The starting design is a 113-residue nanobody that sits against an archaeal MoaD family protein, mainly through its CDR2, with help from CDR1, CDR3 and the framework. Everything here comes from modeled structures, so each effect on binding is a prediction, not a measurement.

Target sequence: MTSIVFRTFGNISAITKQNQMSMEFEGCTAEDFLNKLIEEFGEDMKKILFPGGSLSDLIFILINGRNIEGLEGLETKIKDGDTVSVLPMTAGG

Starting nanobody: DVQLVESGGGLVQPGGSLRLSCAASESIYSSNFMAWYRQGPGEQRELVAVINIEGLTAYADSVKGRFTISRDNAKNMVYLLMSNLRPEDTAVYYCNRMDPAPWGQGTQVTVSS

The predicted pose of the binder on its target:
Amino acid sequence: MTSIVFRTFGNISAITKQNQMSMEFEGCTAEDFLNKLIEEFGEDMKKILFPGGSLSDLIFILINGRNIEGLEGLETKIKDGDTVSVLPMTAGG
Amino acid sequence: DVQLVESGGGLVQPGGSLRLSCAASESIYSSNFMAWYRQGPGEQRELVAVINIEGLTAYADSVKGRFTISRDNAKNMVYLLMSNLRPEDTAVYYCNRMDPAPWGQGTQVTVSS
Repeated sequence: MTSIVFRTFGNISAITKQNQMSMEFEGCTAEDFLNKLIEEFGEDMKKILFPGGSLSDLIFILINGRNIEGLEGLETKIKDGDTVSVLPMTAGG
Repeated sequence: DVQLVESGGGLVQPGGSLRLSCAASESIYSSNFMAWYRQGPGEQRELVAVINIEGLTAYADSVKGRFTISRDNAKNMVYLLMSNLRPEDTAVYYCNRMDPAPWGQGTQVTVSS
């Protein structure tokens, strides 16, 4: 079990009904965490994260402020106590 | 450490507008994400708006369509244009990087009749 602080934003917050929450999940990677989000929040979360079956280009995942694209991508390891932010970003506003 | 100085807050009537500014002591080209947060009375600091180096943005639902974040990397400035302000927007507003950095003093926004 990996225990983290999940920070939400935009339409993700609309689904979770919270800006921030503690979460636990089985495994240790960003992908494991995203699978937990889909398990917990269902199809609405999945459509935001994986609209075409792969992670959306407009979803940014930060672990303690660092973008996973600059690390190991979905295989980036998450540790207990990390803050994980999921940012659904758009162009022009 | 980068120092961030917020300004532009004040007292405004509901429906009014304000433009907040954030001056950084160092170049923000290295800060892929810049953000505005706010903290209302007795509340936790919450993320309000974020902008990345490419100009992609995200907003809290409560401010979407009313607030616009922008950045001027050449001037080391980040802005928050707030329109159609509501009493619930009353808070101290903070600019910060998404990477670890010290918080500034913030700038008070008060929306009241």

Numbering runs sequentially along each chain, with no antibody scheme applied. The binder's Phe33, in CDR1, rests on a hydrophobic patch formed by target Phe60, Leu62, Leu87 and Met89, and its Met98, in CDR3, reaches Leu62. Binder Leu47, Val50 and Ala58 gather around target Phe9. CDR2 also follows the target's C-terminal tail, where the backbone of binder Thr57 hydrogen-bonds to that of target Thr90. Each mutant is compared with its parent, the best design up to that point.

## Mutant 1: Phe33Leu

Adding Phe33Leu to the binder should make binding weaker. The phenyl ring spans target Phe60, Leu62, Leu87 and Met89, whereas leucine reaches only Phe60. The pose shifts, and binder Val50, Asn52 and Leu56 lose contacts too. Leucine is hydrophobic, but apparently lacks the breadth to cover this patch.

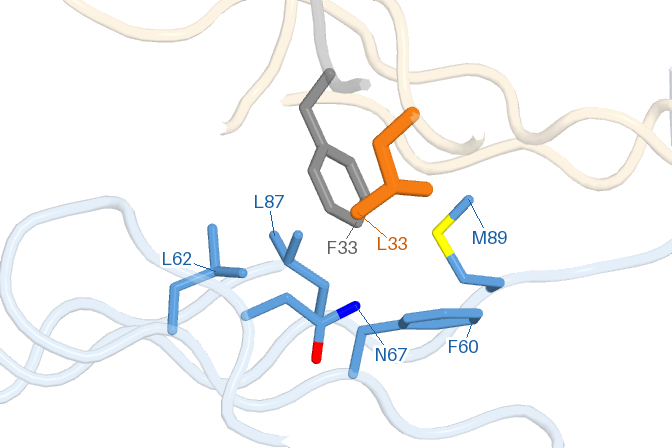
Phe33Leu beside target Phe60, Leu62, Leu87 and Met89, with the old side chain gray, the new one orange and target residues blue. The close-ups each come from a single predicted structure, whose polar contacts are dashed; only those that persist from model to model count as bonds in the text.

## Mutant 2: Phe33Val

When introduced into this binder, Phe33Val is predicted to impair binding severely. No reliable pose emerges, so there are no new contacts to inspect. Valine is shorter still than leucine and probably leaves much of the patch around target Leu62 and Leu87 uncovered.

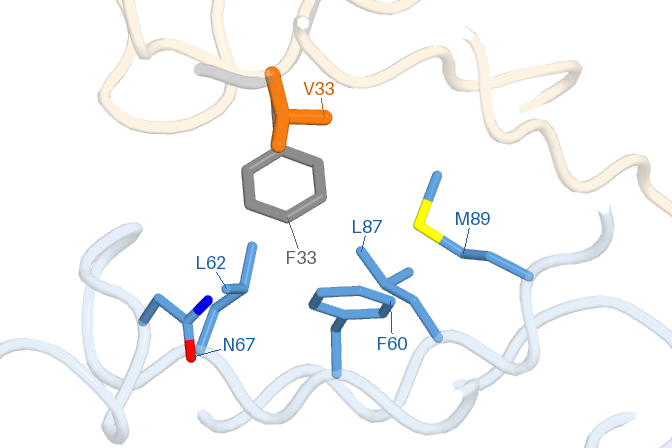
Phe33Val overlaid on the parent's pose, near target Phe60, Leu62, Leu87 and Met89.

## Mutant 3: Leu56Thr and Thr57Gln

The expected effect of Leu56Thr with Thr57Gln on affinity is strongly detrimental. In the parent's CDR2, Leu56 lies against target Phe60, Met89, Thr90 and Ala91, while Thr57 hydrogen-bonds to Thr90 and Gly93. The mutant cannot be placed with confidence. Shrinking a hydrophobic leucine to a polar threonine is a plausible cause, but the two mutations are not separated.

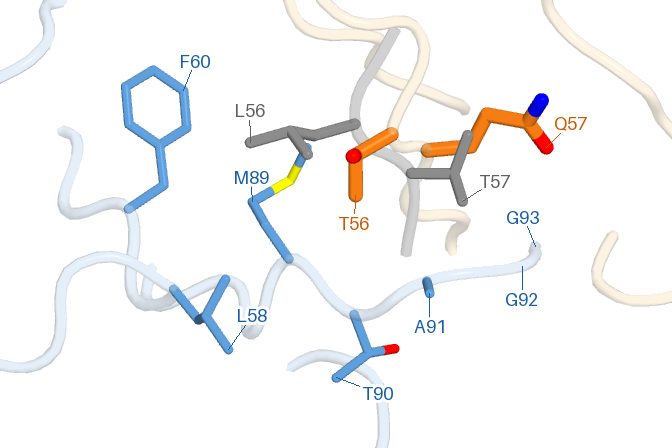
Leu56Thr and Thr57Gln near target Phe60 and the tail from Met89 to Gly93.

## Mutant 4: Leu56Ile and Thr57Ile

Once Leu56Ile and Thr57Ile are introduced, the nanobody is predicted to become a much weaker binder. Its position against the target's Phe60 and tail is again uncertain. Both new residues are hydrophobic, so that property alone is not enough. Isoleucine branches closer to the backbone than leucine and is bulkier than threonine, and either difference could spoil the fit.

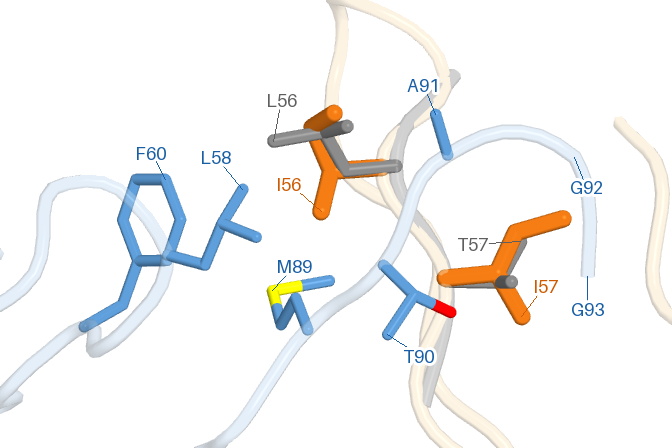
Leu56Ile and Thr57Ile overlaid on the parent's pose, near target Phe60, Met89, Thr90 and Ala91.

## Mutant 5: Ala58Arg and Tyr59Ser

Ala58Arg with Tyr59Ser falls far below the parent in predicted binding. In the parent's CDR2, Ala58 faces target Phe9 and Met89, and Tyr59 touches Gly93. The mutant has no dependable pose. A long, charged arginine seems ill suited to such nonpolar neighbors, though losing the tyrosine ring may also matter.

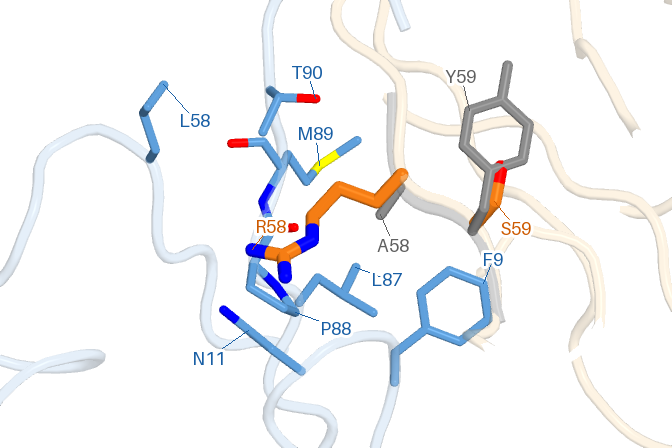
Ala58Arg and Tyr59Ser overlaid on the parent's pose, near target Phe9, Pro88, Met89 and Thr90.

## Mutant 6: Phe33Asn

Adding Phe33Asn should weaken binding, and the model no longer settles on a convincing pose. Asparagine offers a small polar amide where the ring covered target Phe60, Leu62, Leu87 and Met89, side chains that give it little to hydrogen-bond with. The contacts do not explain why it fares less badly than valine.

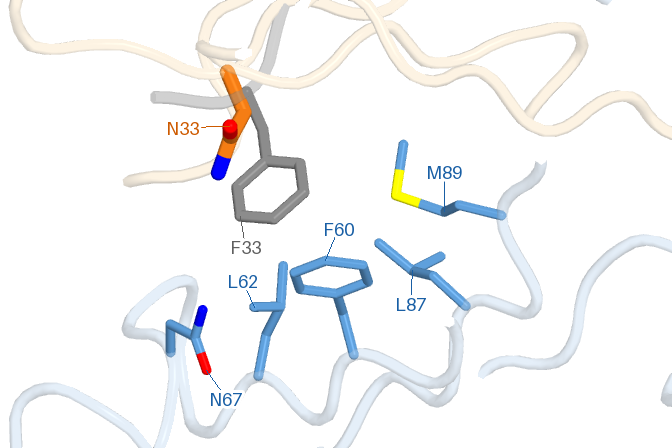
Phe33Asn overlaid on the parent's pose, near target Phe60, Leu62, Leu87 and Met89.

## Mutant 7: Phe33Asn and Ala58Trp

Introduced together, Phe33Asn and Ala58Trp are predicted to impair binding greatly, and the pose is unresolved. The drop is larger than with Phe33Asn alone, which suggests that tryptophan adds a cost of its own in this background. Its double ring may be too large for the space alanine occupies beside target Phe9 and Met89.

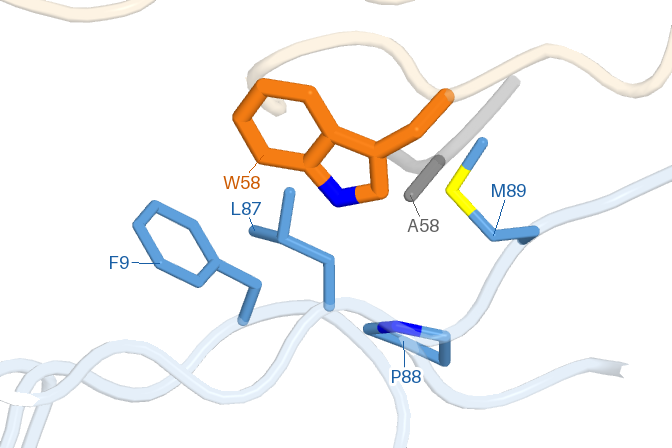
Ala58Trp near target Phe9, Leu87, Pro88 and Met89.

## Mutant 8: Ala58Leu and Met98Tyr

The expected effect of Ala58Leu with Met98Tyr on affinity is strongly beneficial. Binder Leu58 keeps alanine's contacts with target Phe9 and Met89 and extends to Leu87 and Pro88. In CDR3, Tyr98 keeps methionine's contact with target Leu62, adds Ser85 and Leu87, and hydrogen-bonds to Ser85. Binder Val50 loses its contact with Phe9, and Asn52 its contact with Met89.

Both larger side chains seem to fill unused space, although their shares of the gain are unknown. This mutant becomes the parent.

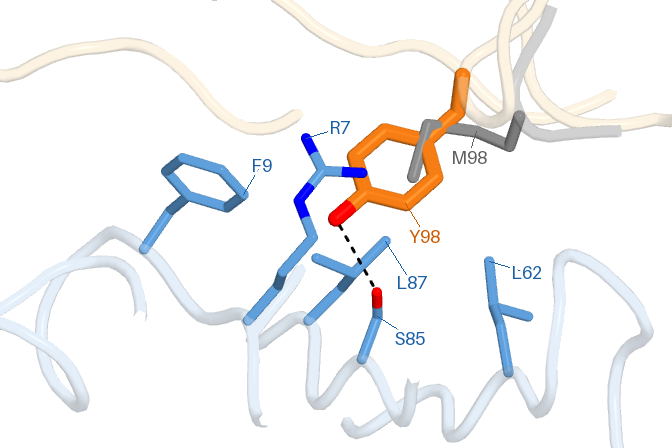
Met98Tyr near target Arg7, Phe9, Leu62, Ser85 and Leu87.

## Mutant 9: Thr57Val

Once Thr57Val is introduced, the nanobody should become a tighter binder. Valine has nearly threonine's shape, with a methyl replacing the hydroxyl. The backbone-to-backbone hydrogen bond with target Thr90 survives, another hydrogen bond to Thr90 goes, and valine now rests against Gly92. A compact nonpolar group appears to suit this stretch of tail, and Val57 is carried forward.

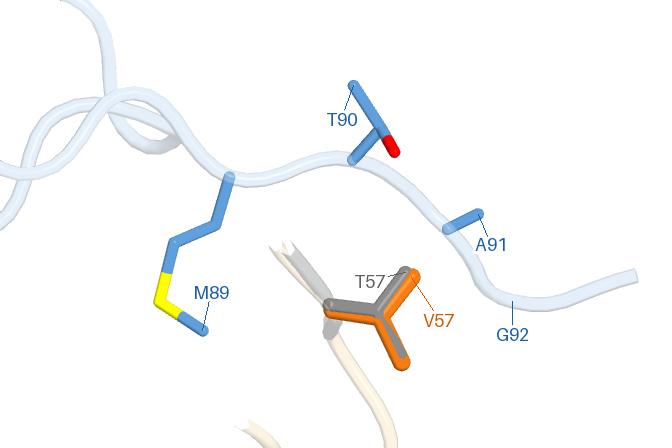
Thr57Val beside target Met89, Thr90, Ala91 and Gly92.

## Mutant 10: Phe33Pro and Ile51Gly

Predicted binding for Phe33Pro with Ile51Gly lands far below the parent's. Proline keeps target Phe60 and Leu62 but gives up Leu87 and Met89. Ile51, in CDR2, only grazes Met89, and glycine makes no lasting contact. The pose shifts and Tyr98 loses its hydrogen bond to target Ser85.

Binder Asn52 picks up target Phe60, and binder Asp99 forms a salt bridge with target Arg7, but these do not compensate. Both mutations could also disturb the nanobody's own backbone.

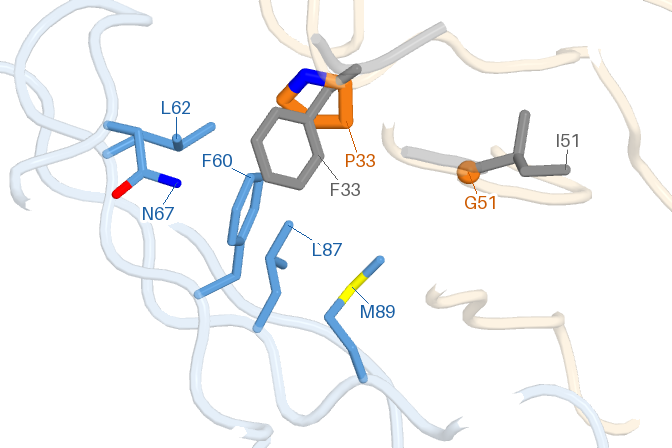
Phe33Pro and Ile51Gly near target Phe60, Leu62, Leu87 and Met89.

## Mutant 11: Ile53Pro

Adding Ile53Pro should make binding tighter. Neither residue at this CDR2 position makes a persistent contact with the target. Elsewhere, binder Asn52 regains target Met89 and Tyr98 reaches target Arg7, while Leu56 leaves Met89. Proline may stiffen the loop in a useful shape, but the contacts alone do not explain the gain. Pro53 joins the parent.

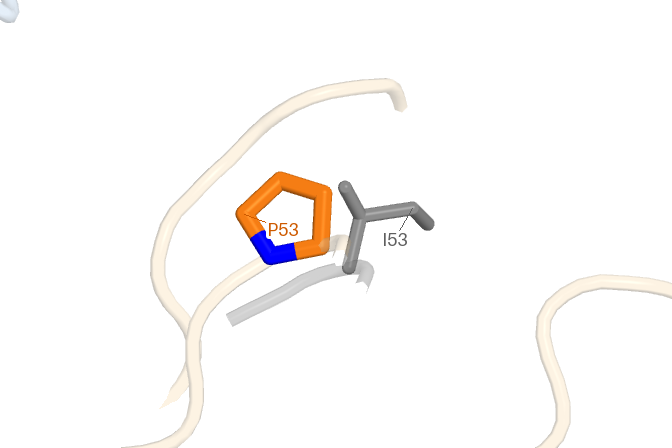
Ile53Pro, with no target residue close enough to be drawn.

## Mutant 12: Tyr98Phe

In this binder, Tyr98Phe is predicted to impair binding. The ring still meets target Phe9, Leu62, Ser85 and Leu87, but the hydrogen bond to Ser85 and the contact with Arg7 disappear. Since only the hydroxyl is removed, this is good evidence that tyrosine's polar tip contributes beyond the packing of its ring.

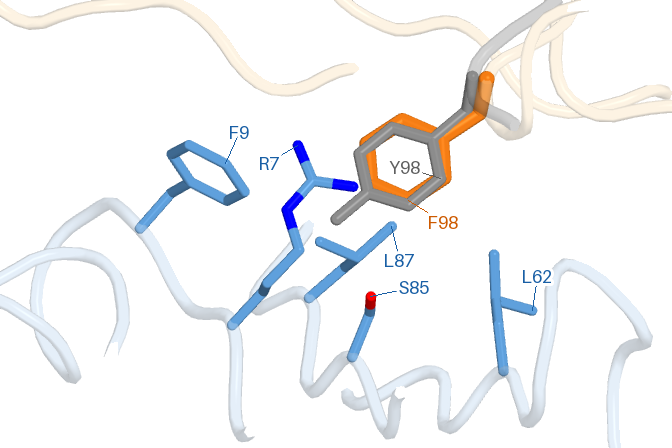
Tyr98Phe near target Arg7, Phe9, Leu62, Ser85 and Leu87.

## Mutant 13: Glu54Ala and Pro100Gly

The expected effect of Glu54Ala with Pro100Gly on affinity is beneficial. Neither position, in CDR2 and CDR3 respectively, holds a steady target contact before or after. Binder Asp99 trades its contact with target Gly65 for a salt bridge with Arg7, Tyr98 lets go of Arg7, and Phe33 gains target Asn67.

Glycine may free CDR3 to position the neighboring aspartate, but Glu54Ala could contribute as well. Both mutations are kept.

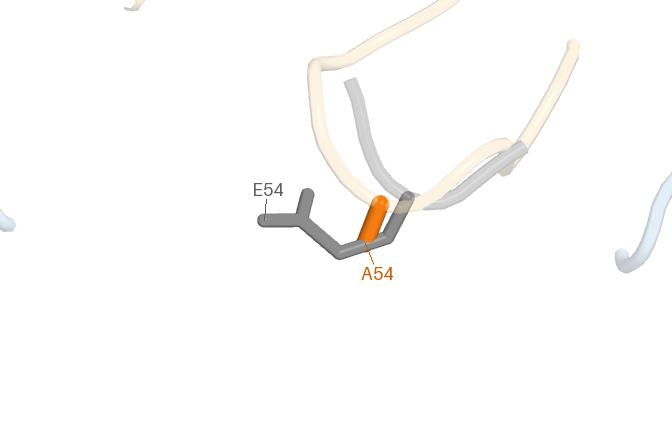
Glu54Ala, with no target residue near enough to appear.

## Mutant 14: Phe33Met

With Phe33Met in place, the nanobody is predicted to be a much weaker binder. Methionine retains target Phe60, Leu62 and Met89 but misses Asn67 and Leu87. A long, flexible hydrophobic chain seems a poor substitute for a flat, rigid ring that touches all of them at once.

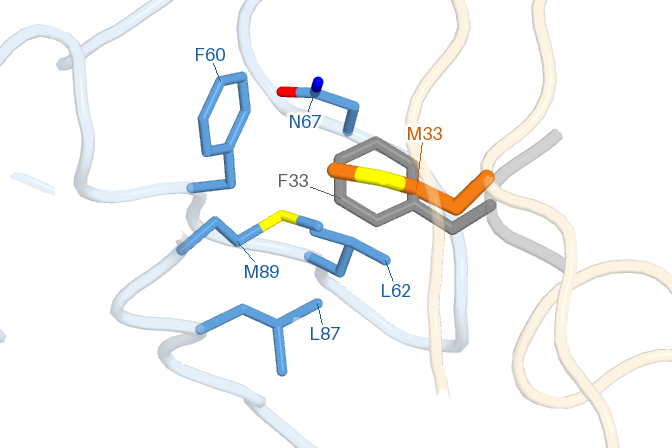
Phe33Met near target Phe60, Leu62, Asn67, Leu87 and Met89.

## Mutant 15: Gly55Ile

Gly55Ile comes out far below the parent in predicted binding. Gly55, in CDR2, only brushes target Gly92, yet with isoleucine there the model finds no trustworthy pose. A bulky, branched side chain may crowd the target's tail or strain the binder's loop.

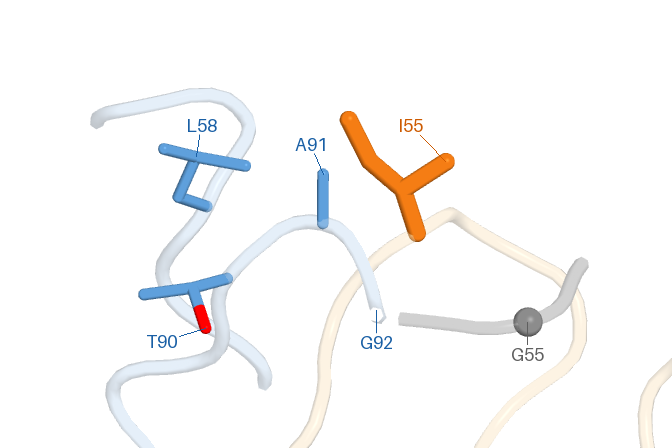
Gly55Ile overlaid on the parent's pose, near target Leu58, Thr90, Ala91 and Gly92.

## Mutant 16: Val50Phe and Tyr98Ser

Adding Val50Phe and Tyr98Ser should make binding much weaker, and the placement becomes uncertain. Val50, in CDR2, sits against target Met89, where a phenyl ring may not fit. Serine has a hydroxyl but is probably too short to reproduce tyrosine's bond to target Ser85 or its packing on Phe9, Leu62 and Leu87. Either mutation could account for the loss.

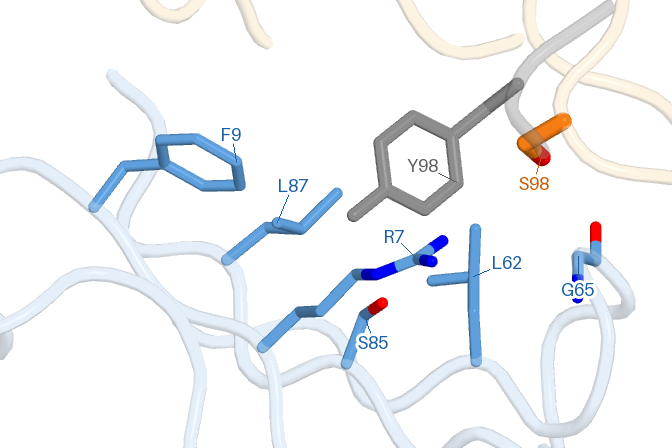
Tyr98Ser overlaid on the parent's pose, near target Phe9, Leu62, Ser85 and Leu87.

## Mutant 17: Gly55Ser

When introduced into this binder, Gly55Ser has essentially no predicted effect on binding. Serine lightly touches target Thr90 and Gly93, where glycine grazed Gly92. The position evidently does not require glycine, so isoleucine's trouble more likely comes from its bulk or branching. The parent keeps Gly55.

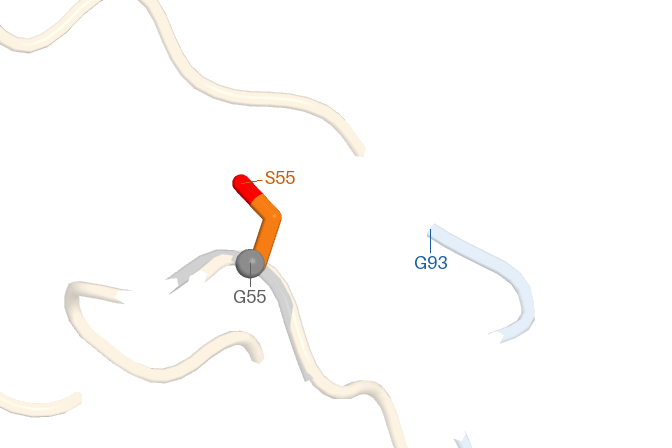
Gly55Ser beside target Gly93.

## Mutant 18: Ile51Leu and Leu58Phe

The expected effect of Ile51Leu with Leu58Phe on affinity is strongly detrimental. Binder Phe58 keeps target Phe9 and Pro88 and gains Gly10, but loses Leu87 and Met89. Leu51 lacks isoleucine's faint contact with Met89. Binder Leu56 picks up Met89, while Phe33 loses target Asn67.

The ring seems to sit off to the side of the space leucine fills, although a contribution from Ile51Leu cannot be excluded.

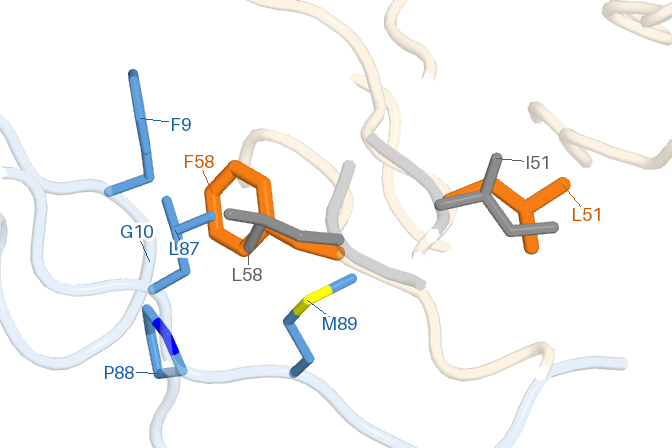
Leu58Phe and Ile51Leu near target Phe9, Gly10, Leu87, Pro88 and Met89.

## Mutant 19: Phe33Leu

Once Phe33Leu is introduced into the current parent, it should again yield a weaker binder. This time leucine holds target Leu62 and Met89 and loses Phe60, Asn67 and Leu87. Binder Asn52 moves from Met89 to Phe60, and Tyr98 loses Leu62. In both backgrounds, leucine covers only part of what the ring covers.

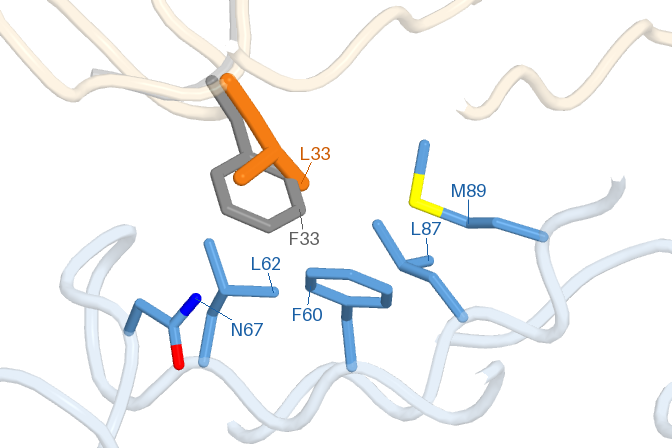
Phe33Leu near target Phe60, Leu62, Asn67, Leu87 and Met89.

## The final design and what the target wants

The best design is mutant 13, which carries Ile53Pro, Glu54Ala, Thr57Val, Ala58Leu, Met98Tyr and Pro100Gly. Its modeled interface is confident, and it is predicted to bind far better than the starting nanobody.

Final sequence: DVQLVESGGGLVQPGGSLRLSCAASESIYSSNFMAWYRQGPGEQRELVAVINPAGLVLYADSVKGRFTISRDNAKNMVYLLMSNLRPEDTAVYYCNRYDGAPWGQGTQVTVSS

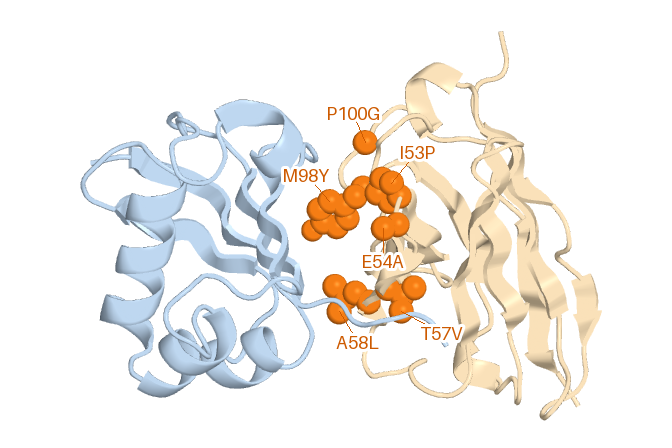
The final complex, with the target pale blue, the binder pale orange and side chains that differ from the start as orange spheres.

The predictions favor a binder that closely covers the target's hydrophobic surface of Phe9, Phe60, Leu62, Leu87 and Met89. Binder position 33 does best with phenylalanine, which beats every replacement tried. Position 98 favors tyrosine, with the ring for packing and the hydroxyl for target Ser85. Position 58 appears to suit a medium aliphatic side chain such as leucine, with Leu47 and Val50 supporting the same face.

Along the target's tail, the models favor keeping binder Leu56, though it is never changed alone, and a compact valine at 57 with its backbone bonded to target Thr90. At the edge, binder Asp99 pairs with target Arg7, but that salt bridge does not rescue poor packing in mutant 10. Loop positions without direct contacts matter too, as Pro53 and the Ala54 and Gly100 pair suggest.

The changes to avoid, on these predictions, are losing the ring at binder position 33, removing the hydroxyl at 98, and putting a bulky, branched residue at 55. Charged or aromatic residues at 58 and a large ring at 50 also look risky, although each appears only alongside another mutation.